# A helical minibinder on the face of an S1 domain

The surface covered by this binder was a set of β-strands edged by loops, where aromatic and aliphatic side chains lay among polar and positively charged ones. It belonged to our target, an S1 motif domain-containing protein from Bacteroidota.

The target sequence: MCRIRLSERRNRDLASIMGTSVMLAPADVNNITNFGCFVDIGIKESGLVHISNLSDTFVSDVNAIVTLQQHVIVKVLEVDIARKRIQLSLNRE

The starting minibinder, 65 residues long: QPKLSLEELESNMAKIFRSLYMNGADEKTIKEFEKLVKEMEKQGYKKEAENYKKDFEGMMKIILQ

All structures were modelled, and every effect on binding came from a computed interface score rather than an experiment.

Two binder helices met this surface. Helix 1 ran from target F58, past H50 and F35, to R85 and Q87. Helix 3 lay along target N34, F35 and F38 and also reached R85. Each variant was made from the best design so far, the working design, and compared with it. Only the swaps of a superior variant were carried forward.

## The patch around target F38 and R85

We began in helix 1 with Y21→F, which was predicted to be harmful. The tyrosine had rested against target F38, L48, R85 and I86, with a hydrogen bond to the I86 backbone. Phenylalanine kept most of the packing but, lacking the hydroxyl, let go of I86. Binder R18 gained a contact with target Q87, which apparently did not make up for the lost polar anchor.

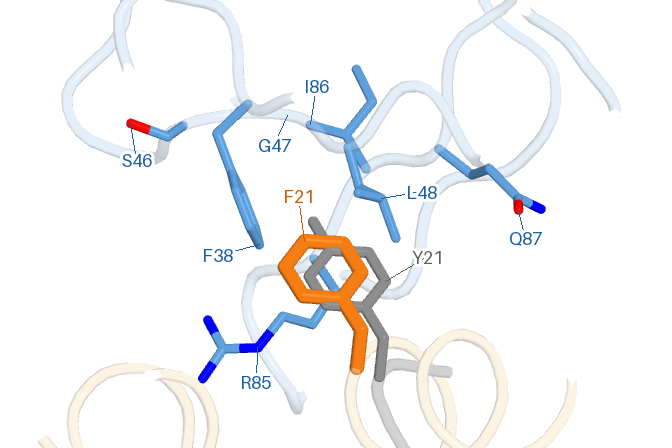
Y21→F, with the old side chain in gray, the new one in orange, and target residues including F38, L48, R85 and I86 in blue. Each close-up shows one of several predicted models, with close polar atoms joined by dashes; the text goes by what most predictions agree on, which may be fewer bonds.

At the end of helix 3, I62→V and I63→L together were inferior by the score. Position 62 still touched target F38, and both positions kept their backbone hydrogen bonds to target R85. The side chains changed shape, but the contacts did not explain the decline.

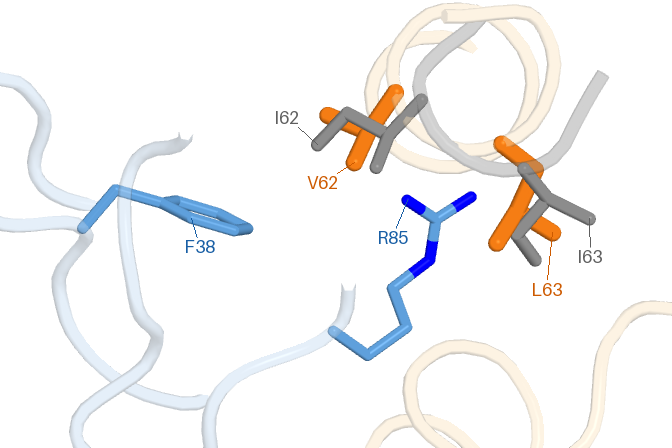
I62→V and I63→L beside target F38 and R85.

Pairing Y21→R with D55→V was predicted to be very harmful. The variant could not be placed reliably, so only the old contacts offered clues. In helix 3, D55 had hydrogen-bonded to both the backbone and side chain of target N34, which a valine side chain cannot do. Arginine at 21 may also have been repelled by target R85.

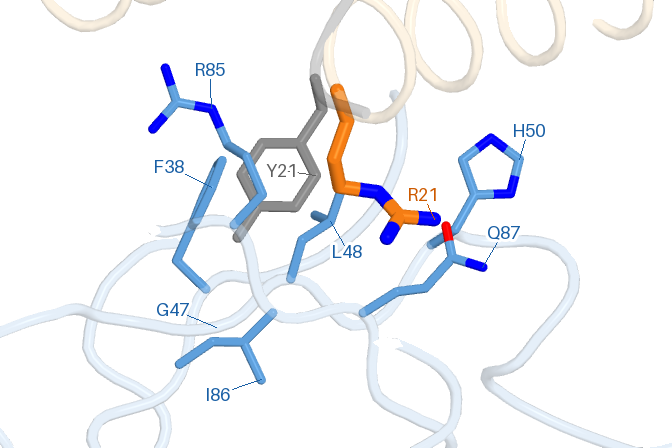
Y21→R laid onto the earlier pose, near target F38, L48, R85 and Q87.

## The target's N34 loop and neighbouring strands

A single swap in helix 3, N51→I, was far inferior by the score. The asparagine had only grazed target N34. Isoleucine pressed against it, and binder D55 lost its hydrogen bond to the N34 side chain. A plausible reading is that a branched, nonpolar neighbour disturbed a polar pairing worth more than the added packing.

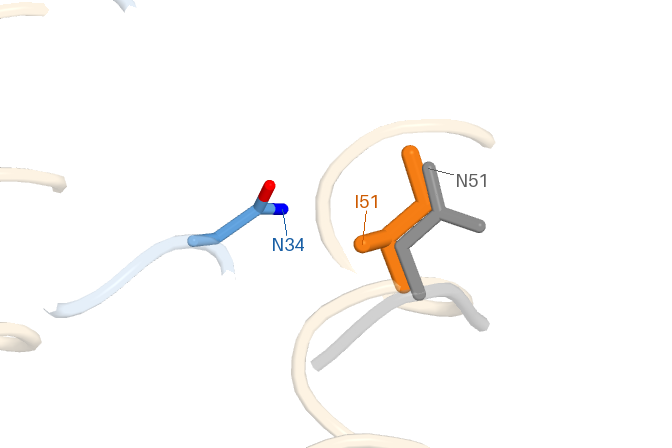
N51→I next to target N34.

The combination of Y21→W, M22→Q and N51→S was predicted to do considerable harm. Tryptophan reached target S46 and Q87 but lost the hydrogen bond to I86. Glutamine hydrogen-bonded to target Q87 while giving up methionine's contacts with E78 and R85, and serine bonded to target N34. These new contacts were evidently not enough, though no single swap could be blamed.

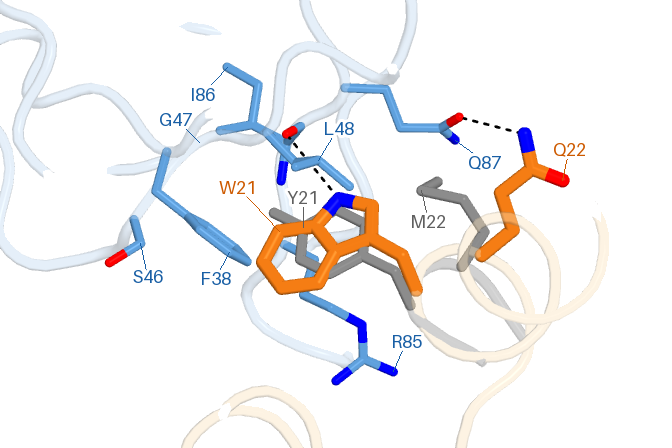
Y21→W and M22→Q among target S46, L48, R85, I86 and Q87.

With E7→N, D55→E and I62→N, the design was again far inferior by the score, and no trustworthy complex emerged. The original residues had touched separate parts of the target: F58, the N34 loop, and F38 with R85. Glutamate kept aspartate's charge but may have been too long for the loop, while asparagine offered target F38 less nonpolar surface.

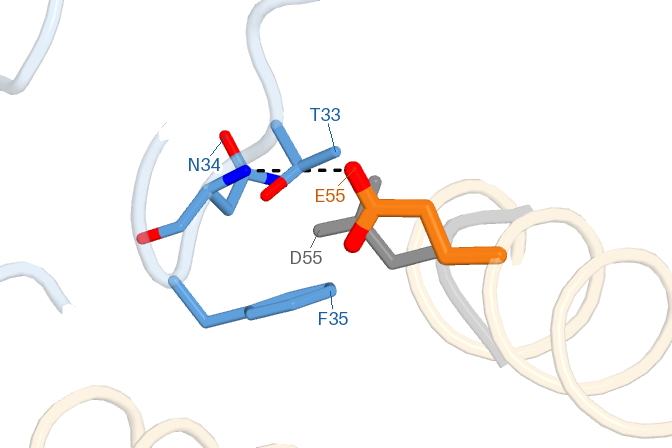
D55→E alongside target T33, N34 and F35.

Next came F17→G, Y21→E and D55→V, a set predicted to be severely harmful. The binder moved to a different pose, with G17 and E21 merely brushing the region around target A15, and V55 lying on target M23 and V76. Both F17 and D55 had leaned on target F35, so losing them together may have released the original site. This variant therefore said little about how glutamate would sit in the tyrosine's old place.

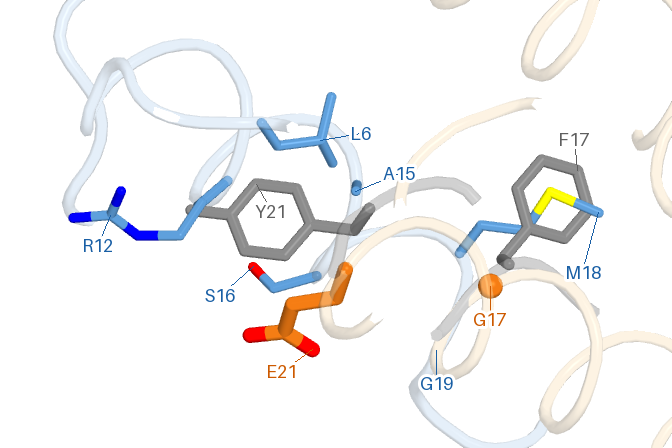
Y21→E and F17→G near target L6, R12, A15 and M18, with the old binder laid onto the variant's pose.

## The target from N31 to F38, and across to H50

G58→L, in helix 3, was predicted to be helpful. Glycine had made no lasting contact with the target, whereas leucine reached lightly toward target N31, T33 and F38. It may have filled a gap at the edge of the interface, and leucine also suits a helix better than glycine does. This variant became the working design.

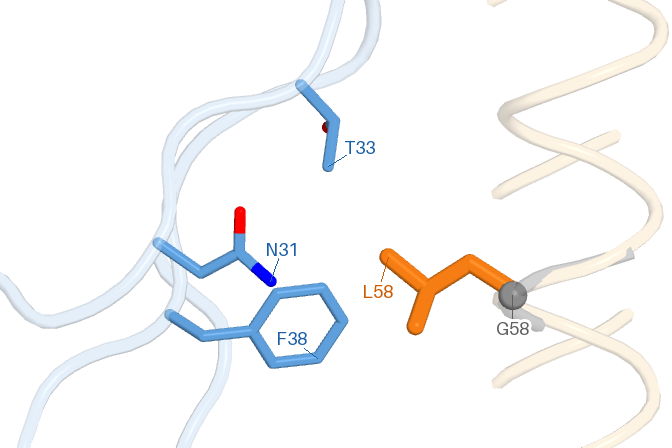
G58→L facing target N31, T33 and F38.

On that background, A14→L, N23→K and Y52→T were markedly inferior by the score. Position 14 traded its backbone hydrogen bond to target H50 for packing against F35 and I51. Lysine kept the backbone bond to target R83, but threonine did not hold on to target N34 as tyrosine had. Contacts also shifted at binder E7, M22, D55 and L58, suggesting a broader readjustment that could not be traced to one swap.

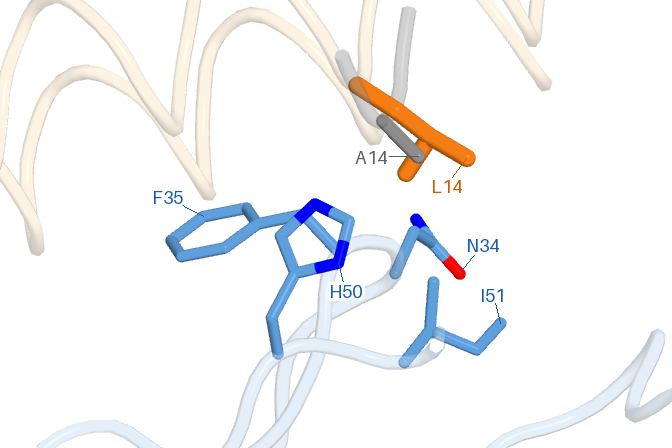
A14→L amid target N34, F35, H50 and I51.

Three swaps along helix 1, A14→V, K15→Q and Y21→I, were predicted to be highly harmful. There was no dependable pose to inspect. A14 had bonded through its backbone to target H50, which K15 had just skimmed, and isoleucine could not supply the polar tip of Y21. Two new β-branched residues may also have weakened the helix.

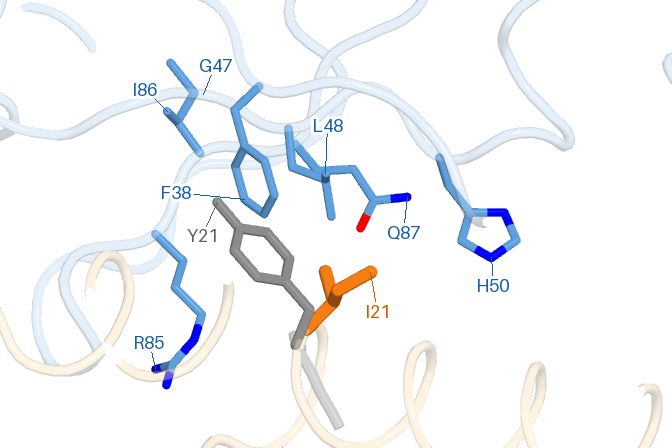
Y21→I with target F38, L48, H50 and R85.

The variant carrying F17→M and D55→P was far inferior by the score. Both positions still touched target F35, but the hydrogen bonds from 55 to target N34 were gone. New contacts from binder A14 and N51 did not compensate. Proline may have distorted helix 3 as well, and the cost of losing the ring at 17 could not be separated out.

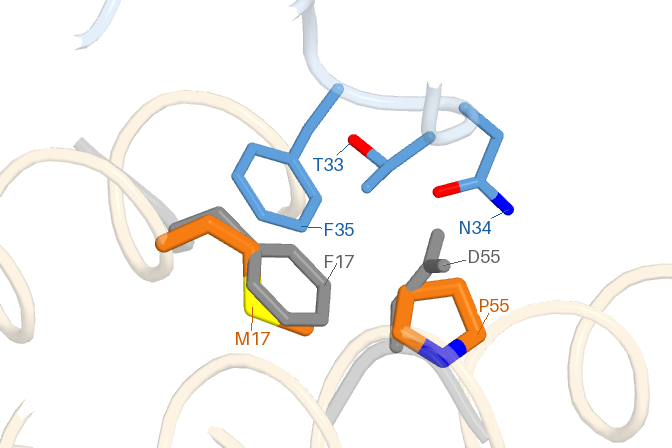
D55→P and F17→M beside target T33, N34 and F35.

Great harm was also predicted for F17→I, D55→V and M59→L, which left the binder's placement uncertain. All three original side chains had nestled against target F35. The replacements were hydrophobic, but they probably reshaped the cradle around that ring, and valine removed the polar partner of target N34.

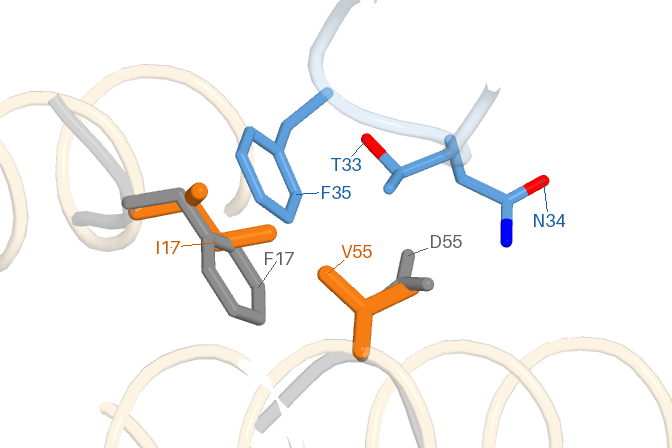
D55→V and F17→I overlaid on the earlier pose, with target T33, N34 and F35.

Within helix 3, Y52→L, D55→I and I63→V proved much inferior by the score. The modelling again settled on no clear arrangement. Y52 and D55 had both engaged target N34, and I63 had rested on target R85. Offering aliphatic side chains to the asparagine's amide was a likely problem, although the swaps were not tested apart.

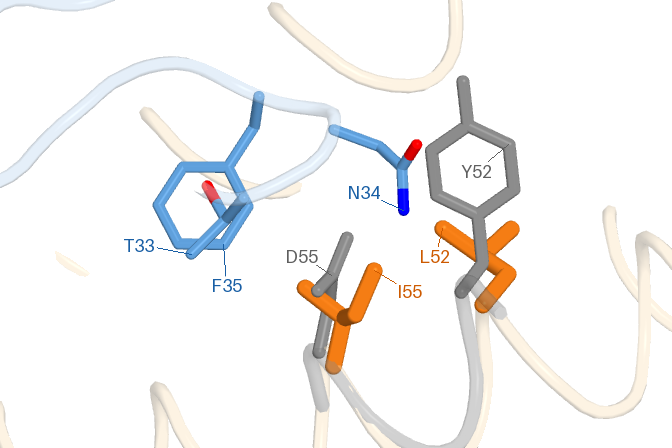
D55→I and Y52→L superimposed on the earlier pose, by target T33, N34 and F35.

## Helix 1 along target H50, R85 and Q87

R18→L together with M22→Q was superior by the score. Leucine stayed against target H50 but gave up arginine's hydrogen bonds to H50 and S52. Glutamine only brushed target R83 and Q87, where methionine had packed against E78, R85 and Q87.

Meanwhile, binder L58 settled onto target F38, and binder D55 shifted some packing from target N34 to T33 while keeping its hydrogen bonds. The gain may have come from better seating of helix 3, or from removing a positive charge near an arginine-bearing surface. Both swaps entered the working design, with neither earning separate credit.

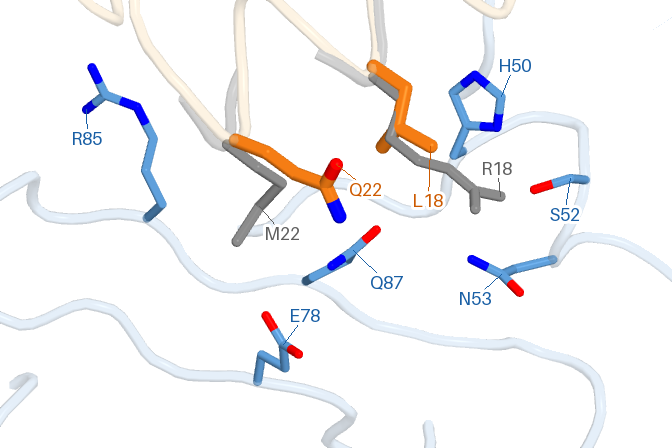
M22→Q and R18→L near target H50, S52, E78, R85 and Q87.

E10→K, Y21→W and M59→E were together predicted to be strongly harmful, and they yielded no reliable pose. Position 10 had made no consistent target contact, making the other two the likelier causes. Glutamate put a charge where methionine had met the ring of target F35, and tryptophan lacked the tyrosine's hydroxyl.

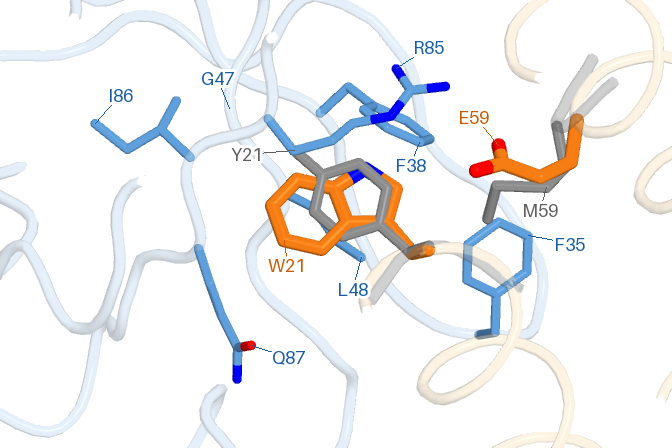
Y21→W and M59→E with target F35, F38, L48 and R85.

K3→P, E10→K and Y21→E were together predicted to be helpful. Positions 3, in a loop, and 10 had no steady hold on the target before or after. Glutamate at 21 gave up target F38 and I86, but lay along L48, R85 and Q87 and formed a salt bridge with R85. Its backbone bonded to target R83, as did that of binder Q22, while binder N23 lost that bond. Binder M59 now reached target F38, and binder I63 no longer packed against R85.

The charge pair plausibly replaced the polar anchor that tyrosine had provided, though the other two swaps may have contributed indirectly. All three passed into the working design.

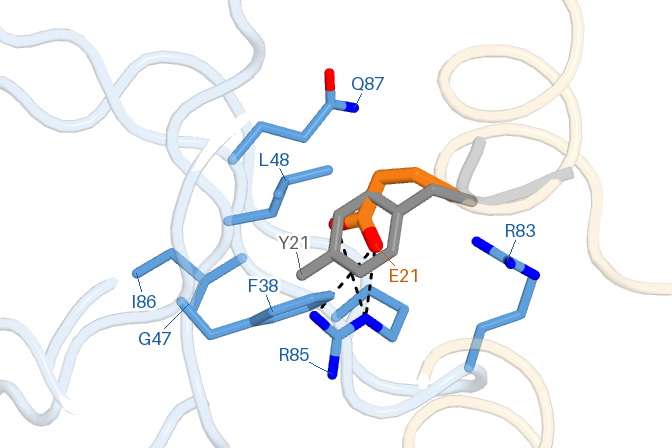
Y21→E among target F38, L48, R83, R85 and Q87.

A variant with E7→Y, L18→Y and D55→E was far inferior by the score and could not be positioned with confidence. E7 had lightly touched target F58 and S60, L18 had covered target H50, and D55 had fitted against target T33, N34 and F35. The tyrosines may have crowded their sites, or the longer acid may have misplaced its carboxylate. The working design stayed as it was.

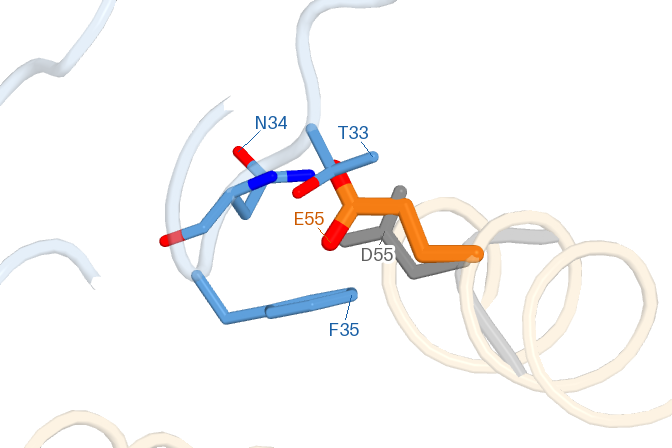
D55→E placed on the earlier pose, beside target T33, N34 and F35.

## The interface as a whole

The best design overall carried K3→P, E10→K, R18→L, Y21→E, M22→Q and G58→L. It was far superior to the start by the score, and its interface was predicted with confidence.

Its sequence: QPPLSLEELKSNMAKIFLSLEQNGADEKTIKEFEKLVKEMEKQGYKKEAENYKKDFELMMKIILQ

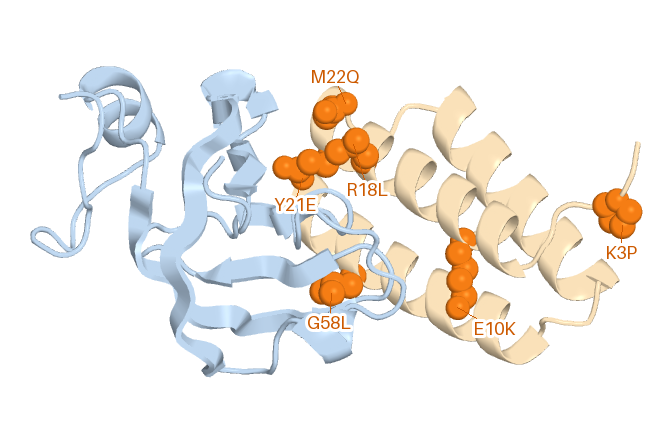
The final complex, with the target in pale blue, the binder in pale orange, and side chains that differ from the start as orange spheres.

So what did this target want? At its N34 loop, the predictions favored a short hydrogen-bond acceptor, binder D55, with Y52 alongside. Every variant replacing D55 fared far worse, although each carried other swaps too.

Over target F35 and F38, they favored a hydrophobic cover of binder F17, L58, M59 and I62, and L58 was the only gain shown by a lone swap. Beside target H50, the preferred design kept a small alanine at 14 and placed leucine at 18.

Near target R85, they favored a side chain at binder position 21 that both packed and made a polar link: tyrosine to the I86 backbone or, in the best design, glutamate to R85. Next to it, binder Q22 ended up hydrogen-bonded to target Q87.

The predictions argued directly against phenylalanine at binder position 21 and isoleucine at 51. Less directly, since these came with other swaps, they argued against a nonpolar or longer residue at 55, a charge at 59, added bulk at 14, and giving up the aromatic ring at 17.